# Fitting a nanobody to a MafI family immunity protein

How does a binder grip a surface where oily and charged side chains lie side by side? This largely helical site on a MafI family immunity protein from Alteromonadales mixes leucines and aromatic rings with lysines and glutamates. Covering nonpolar groups is generally favorable, but taking water away from their charged neighbors has a cost.

The target sequence is: MSTTEKWKLISEELLAAYKLLPSDIKESDFGYSKEDFLHYLSVNELRLAMEELDGVMENNISPGVLFWEHMINAANLMNRPEHATKYERFKIAT

The starting nanobody (VHH) is: EVQLVESGGGVVQPGGSLRLSCAASGSGFIIFFMYWYRQAAGIERELIATIFASGVTDYVDSVKGRFTISRDNSENTMYLQMNSLRAEDTGLYYCAAYTLRGLEVDLYWGQGTLVTVSS

Computed backbone of the complex, before any changes:
């Protein structure tokens, strides 16, 4: 898989997760935001984008199994097993 | 609403060059990611180049060193400079863009511009 294809797939997984966020989100204690997620994604900071997106949900009920499946797919494409393991736990707890 | 319009396609000889343009129309959005794809007859559409808002680019191996993607944010236009063209580069070339309007992300496709590399 080329780097271009990999970055495209990661970005699309993260955008798919983003689109599953509820419209009514309680603010993060640590300043995670939709705005910062979109910024990191736009400048190809894919790890920071992924971490921001999971942080956006810290004070909220799980967005559902599909959200975490997209997050797991992104983490695996980035070869980040610690993130994938964390998101599997969140998916199971959903 | 955003519309993407490709231009610059045509007929060239092997070894020739073409420059494709993808102009985005509309207002109230920014362009996030832009892509060039191509489709030869009987084959699935192929991603060939990517450019991010940061200016970071990447290419598939088959076009590396021959094609260069760039963007002009002041005109909402992306370019594909194609050098050392081969018969295998013949196809319909599409641009695609993810746009951001507020917090809404959308994907748009152009109609395509035809490139023919004739022997």
């Amino acid at each position: 898989m080329s780097t271009t294809e990999k970055w495209k797939l990661i970005s699309e997984e993260l955008l798919a997760a983003y689109k599953l966020l509820p419209s009514d989100i309680k603010e993060s204690d640590f300043g995670y935001s939709k705005e910062d997620f979109l910024h990191y994604l736009s400048v190809n900071e894919l790890r920071l984008a992924m971490e921001e997106l999971d942080g956006v949900m810290e004070n909220n009920i799980s967005p559902g199994v599909l959200f975490w499946e997209h997050m797991i797919n992104a983490a695996n494409l980035m070869n980040r097993p610690e993130h994938a393991t964390k998101y599997e736990r969140f998916k199971i707890a959903t | 609403e955003v519309q993407l319009v490709e231009s610059g396609g045509g007929v060239v000889q092997p070894g020739g060059s073409l420059r494709l343009s993808c102009a985005a129309s509309g207002s109230g959005f920014i362009i996030f990611f832009m892509y060039w794809y191509r489709q030869a007859a009987g084959i699935e559409r192929e991603l060939i180049a990517t450019i991010f808002a940061s200016g970071v680019t990447d290419y598939v191996d088959s076009v590396k060193g021959r094609f260069t993607i760039s963007r002009d944010n002041s005109e909402n236009t992306m370019y594909l400079q194609m050098n050392s063209l081969r018969a295998e580069d013949t196809g319909l070339y599409y641009c695609a863009a993810y746009t951001l309007r507020g917090l809404e992300v959308d994907l748009y496709w152009g109609q395509g511009t035809l490139v023919t590399v004739s022997s």

All structures and outcomes here are model predictions, not experimental results. Numbering runs sequentially along each chain and follows no antibody scheme. Each candidate makes substitutions in the baseline, the best nanobody so far, within its binding loops, CDR1 to CDR3.

## CDR3 and its neighboring loops

In CDR3, Y98 hydrogen-bonds to target E12 and rests against E12 and L15. Binder L103 lies against target K34 and E35, its backbone bonded to target Y18. What happens with Y98T and L103I together?

The candidate is a poorer predicted binder, and the model cannot place it reliably. Losing the large ring may leave a gap, though either substitution could be responsible.

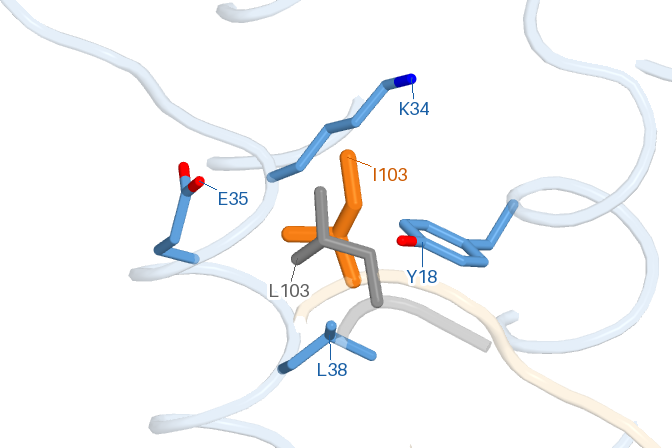
L103I beside target Y18, K34, E35 and L38, with the old side chain gray, the new one orange and target residues blue. Here and below, any dashes link polar atoms that lie close in one sampled model; the text counts only contacts that most of the models share.

D58 in CDR2 hydrogen-bonds to the side chain and backbone of target T4 and touches target W7. How does D58L fare alongside Y98D, which replaces the ring over target E12 and L15?

This pair is predicted to be deleterious, and no dependable pose emerges. Leucine cannot make side-chain hydrogen bonds, and aspartate at 98 may repel target E12.

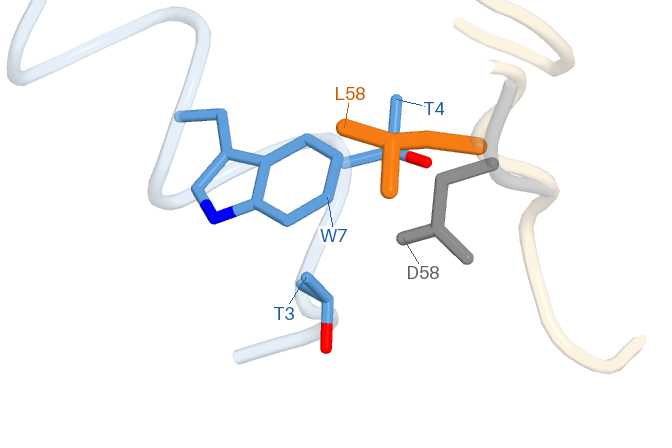
D58L laid onto the baseline pose, near target T3, T4 and W7.

L100 in CDR3 leans on target L38. What does the more flexible side chain of L100M do?

It is predicted to be neutral, so leucine stays. Methionine also meets target L38, suggesting that either nonpolar chain serves here.

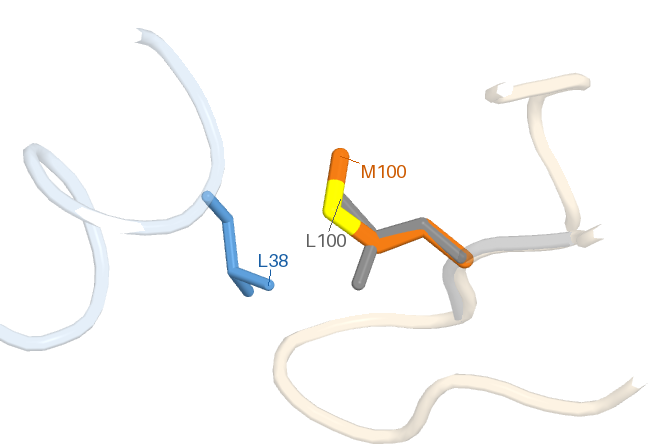
L100M next to target L38.

A53 in CDR2 grazes target S42, while V105 in CDR3 contacts target L15 and bonds through its backbone to target K19. What if A53Y enlarges one and V105A shrinks the other?

The result is inferior by the score, with an uncertain placement. Tyrosine might crowd the interface, or alanine might cover target L15 less well.

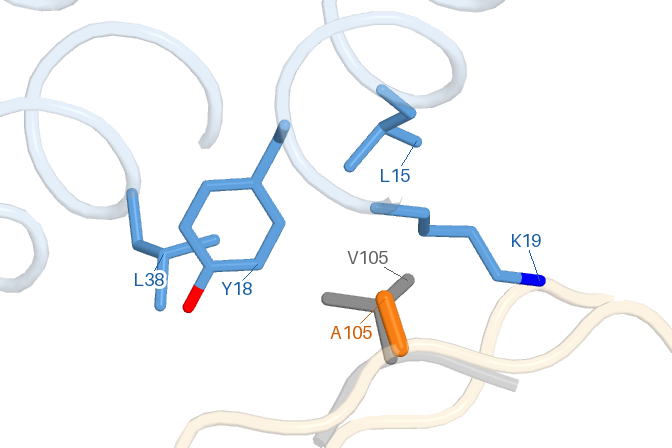
V105A among target L15, Y18, K19 and L38.

F32 in CDR1 sits against target L38, L41 and S42, the serine that binder A53 also brushes. Do the polar groups of F32Y and A53N change anything?

By the score the candidate is level with the baseline, which stays. Y32 keeps its neighbors and bonds to the backbone of target L38, N53 still skims target S42, and binder F33 reaches target L15. The new bond may merely repay the cost of taking the hydroxyl out of water.

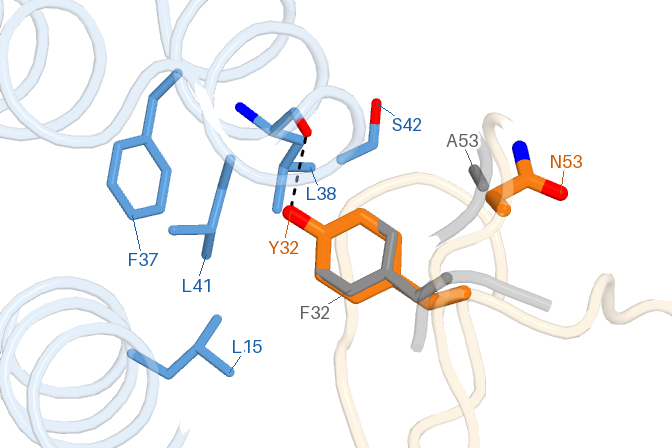
F32Y and A53N with target L15, F37, L38, L41 and S42.

V56 in CDR2 has no lasting target contact, whereas Y98 bonds to target E12 and covers target L15. What follows from V56D with Y98W?

This candidate is a better predicted binder, and both substitutions enter the baseline. W98 lies on target E12 and L15 without the hydrogen bond, and D56 lightly touches target V43. Binder F32 and F33 now reach target L15, and binder V105 reaches target Y18. The broader ring plausibly improves packing, but its effect cannot be separated from that of V56D.

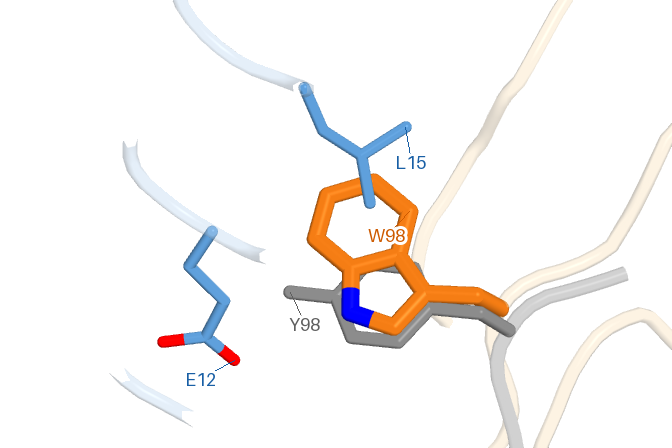
Y98W beside target E12 and L15.

Binder F32 now touches target L15, L38, L41 and S42, and binder L103 still meets target Y18, K34 and E35. How does F32Y do when paired with L103V?

The pair is predicted to destabilize the complex. Y32 bonds to the backbone of target L38 but loses target L15 and L41, while V103 keeps its backbone bond and loses target K34. F32Y was tolerated earlier, which casts suspicion on the shorter valine, although the surrounding sequence also differs.

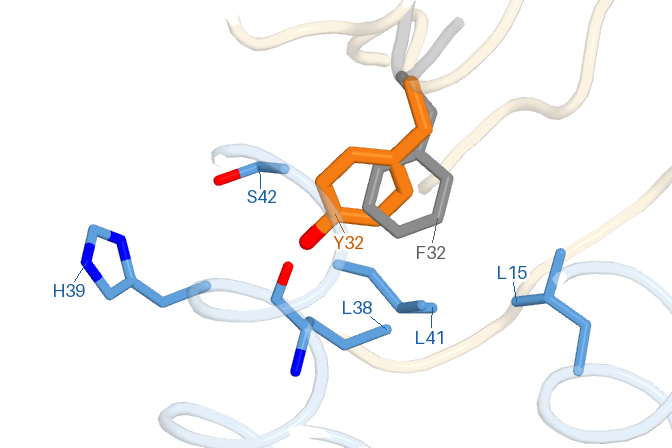
F32Y among target L15, L38, H39, L41 and S42.

Binder L103 and V105 together cover target L15, Y18, K19, K34 and E35, with backbone bonds to Y18 and K19. What happens when L103S and V105Q make both polar?

The candidate is a far poorer predicted binder, with no trustworthy pose. Lysine and glutamate have hydrocarbon stems, so even this charged patch may prefer nonpolar partners.

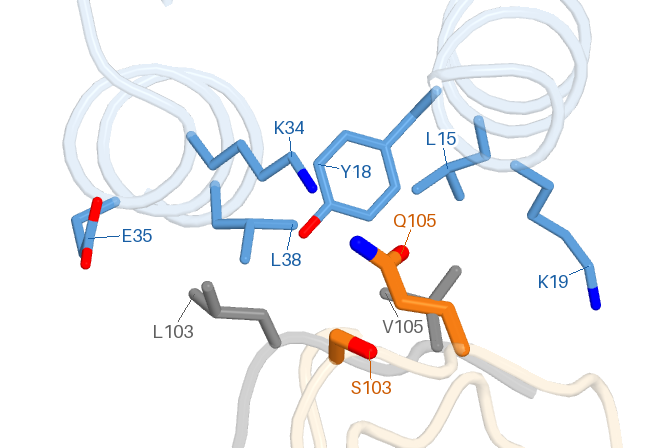
L103S and V105Q laid onto the baseline pose, with target L15, Y18, K19, K34, E35 and L38.

Binder W98 spans acidic E12 and nonpolar L15 on the target. How does the positive charge of W98R fit there?

It is predicted to be strongly deleterious, and the model finds no convincing arrangement. Arginine could in principle pair with glutamate, but this lone substitution suggests that an aromatic face over target L15 matters more. That reading also fits the threonine and aspartate candidates.

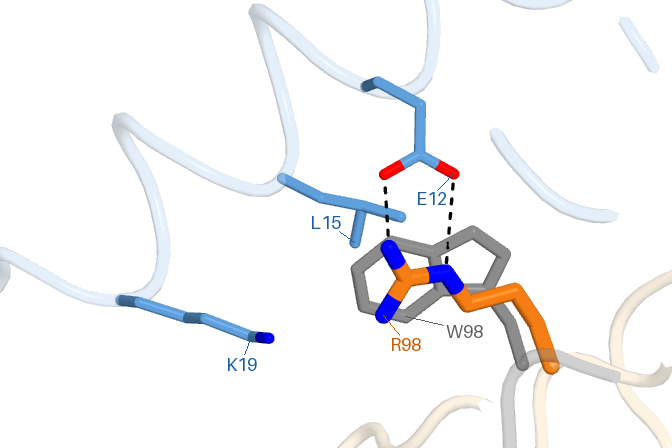
W98R near target E12, L15 and K19.

## Along the target's N-terminal helix

Y35 in CDR1 rests against target K8. What is the effect of Y35L?

The candidate is inferior by the score. Leucine still touches target K8, so the contacts alone do not explain the difference.

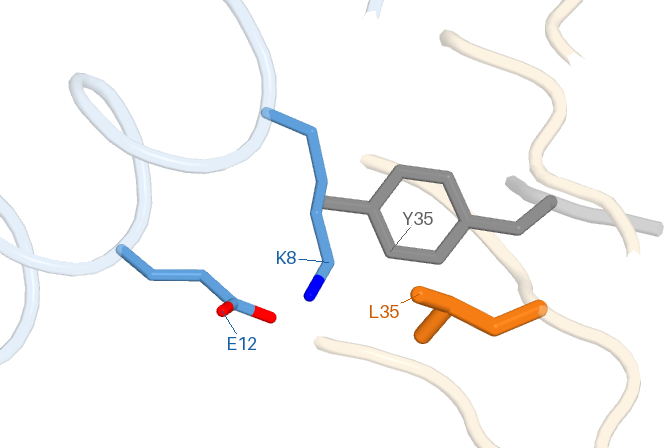
Y35L beside target K8 and E12.

Binder D58 bonds to target T4 and contacts target W7, while binder L100 meets target L38. What if D58E and L100E put glutamate at both positions?

Together they are predicted to destabilize the complex. E58 still touches target T4 but loses the hydrogen bonds and target W7, and binder Y35 loses target K8. E100 remains on target L38. The longer acid at 58 may overshoot its partner, and a charge at 100 may sit poorly against leucine.

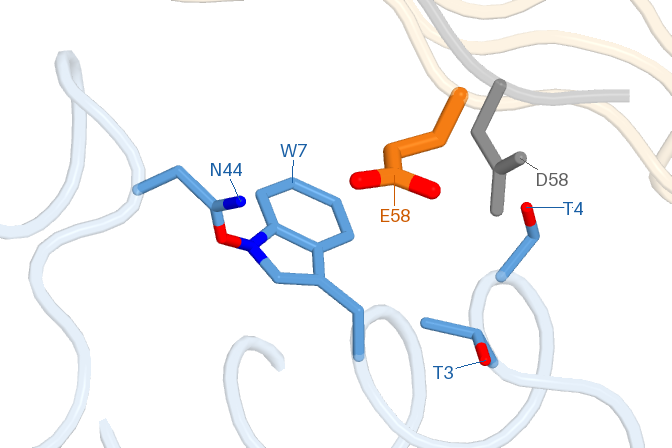
D58E with target T3, T4, W7 and N44.

## CDR1 and CDR2 around target W7 and L41 to N44

S54 in CDR2 lies against target V43. Does the larger amide of S54N make a difference?

The substitution is predicted to be neutral and is not kept. N54 makes no persistent contact and binder F32 loses target L15, while Y37 in the binder's framework gains a hydrogen bond to target K8. These shifts may offset one another.

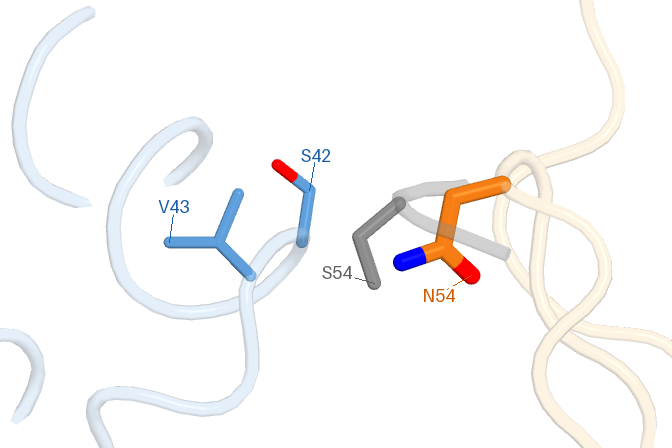
S54N near target S42 and V43.

F33 in CDR1 covers target S11, L15 and L41, and F52 in CDR2 meets target W7 and N44. What comes of F33W with F52S?

The candidate is far inferior by the score, and its position on the target is unresolved. Tryptophan may be too bulky at 33, or serine too small at 52.

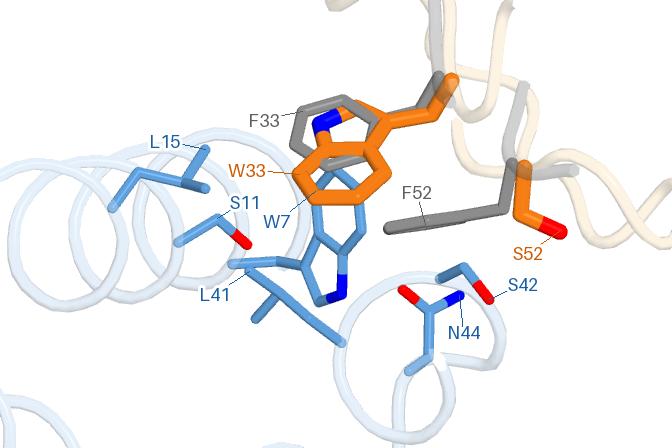
F33W and F52S among target W7, S11, L15, L41, S42 and N44.

What, then, does F52N do alone, removing the ring that contacts target W7 and N44?

It gives an equivalent predicted binder, and the baseline stands. N52 only skims target W7, S42 and N44, and binder D58 loses target W7. New hydrogen bonds may compensate, from binder S54 to the backbone of target S42 and from binder Y37 to target K8. The ring appears dispensable, which points toward F33W in the previous candidate without proving it responsible.

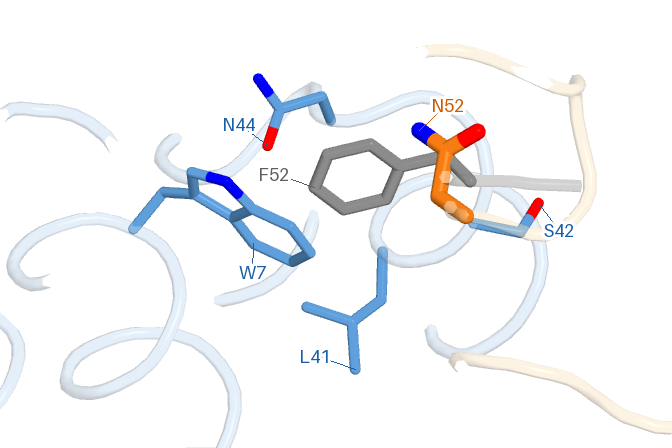
F52N with target W7, L41, S42 and N44.

Back in CDR1, F32 contacts target L15, L38, L41 and S42. How does the smaller side chain of F32L fare?

It is predicted to be beneficial and joins the baseline. Yet L32 only brushes target L38 and S42, and binder D106 loses a salt bridge to target K19. The contacts do not account for the gain, though leucine may relieve crowding.

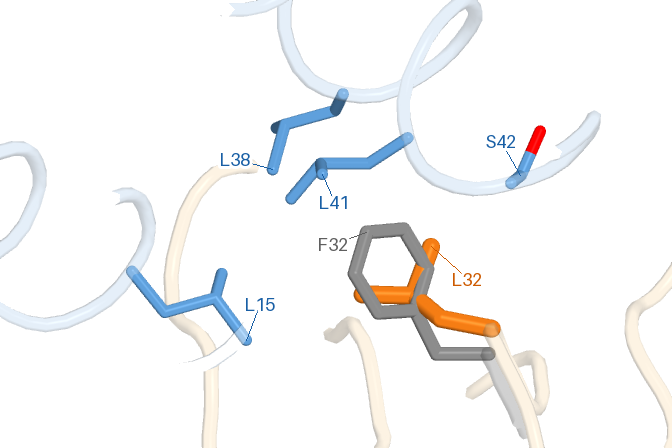
F32L beside target L15, L38, L41 and S42.

Binder F52 rests on target W7 and N44, while binder D56 grazes target V43 and N44. What do the hydroxyls of F52Y and D56T bring?

The pair is predicted to be neutral and is not carried forward. Y52 bonds to target N44 and touches target S42 but leaves target W7, which T56 now contacts. The loop seems to exchange one set of interactions for a comparable one.

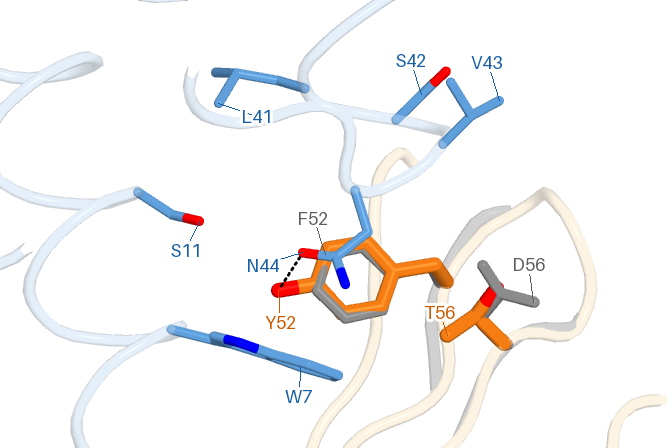
F52Y and D56T with target W7, S42, V43 and N44.

T57 in CDR2 has no consistent contact with the target. Does removing a methyl group through T57S matter?

The candidate is a far better predicted binder and becomes the baseline. S57 itself only grazes target W7, but binder T50 gains a backbone hydrogen bond to target T4, and binder F52 gains target S42 and L46. Removing threonine's branch may let the loop settle closer to the target.

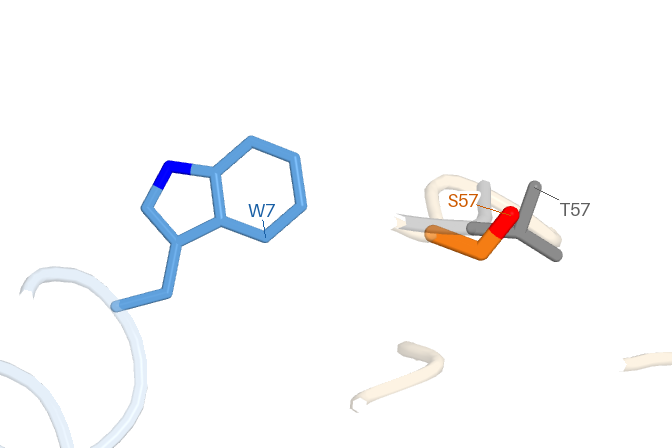
T57S near target W7.

## The whole interface

The best design overall carries F32L, V56D, T57S and Y98W. It is far superior to the start by the score, and its interface is modelled with confidence.

Its sequence is: EVQLVESGGGVVQPGGSLRLSCAASGSGFIILFMYWYRQAAGIERELIATIFASGDSDYVDSVKGRFTISRDNSENTMYLQMNSLRAEDTGLYYCAAWTLRGLEVDLYWGQGTLVTVSS

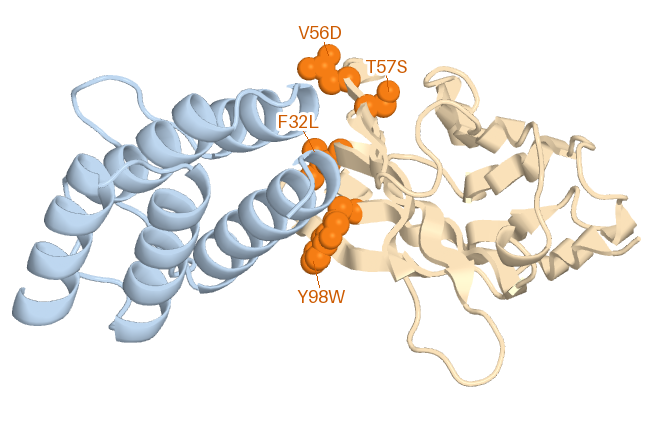
The final complex, with the target pale blue, the binder pale orange and side chains that differ from the start as orange spheres.

What does this target want from a binder? Around target L15, the predictions favor nonpolar cover from binder F33, V105 and a large aromatic at 98, where tryptophan also hydrogen-bonds to target E12 in the final model. They favor leucine at 103 against target K34 and E35, leucine or methionine at 100 against target L38, and tyrosine at 35, which joins framework Y37 and L47 around target K8.

In CDR2, the preferred combination is aspartate at 58 beside target T4 and serine at 57, with binder D56 bonding to target N44 in the final model. Positions 52 and 54 tolerate some variety. At 32 in CDR1, leucine is favored over phenylalanine despite its lighter contact.

The predictions argue most directly against arginine at 98 and leucine at 35. Paired substitutions also counsel caution with small or polar residues at 98, 103 and 105, extra bulk at 33, charge at 100, and replacement of D58.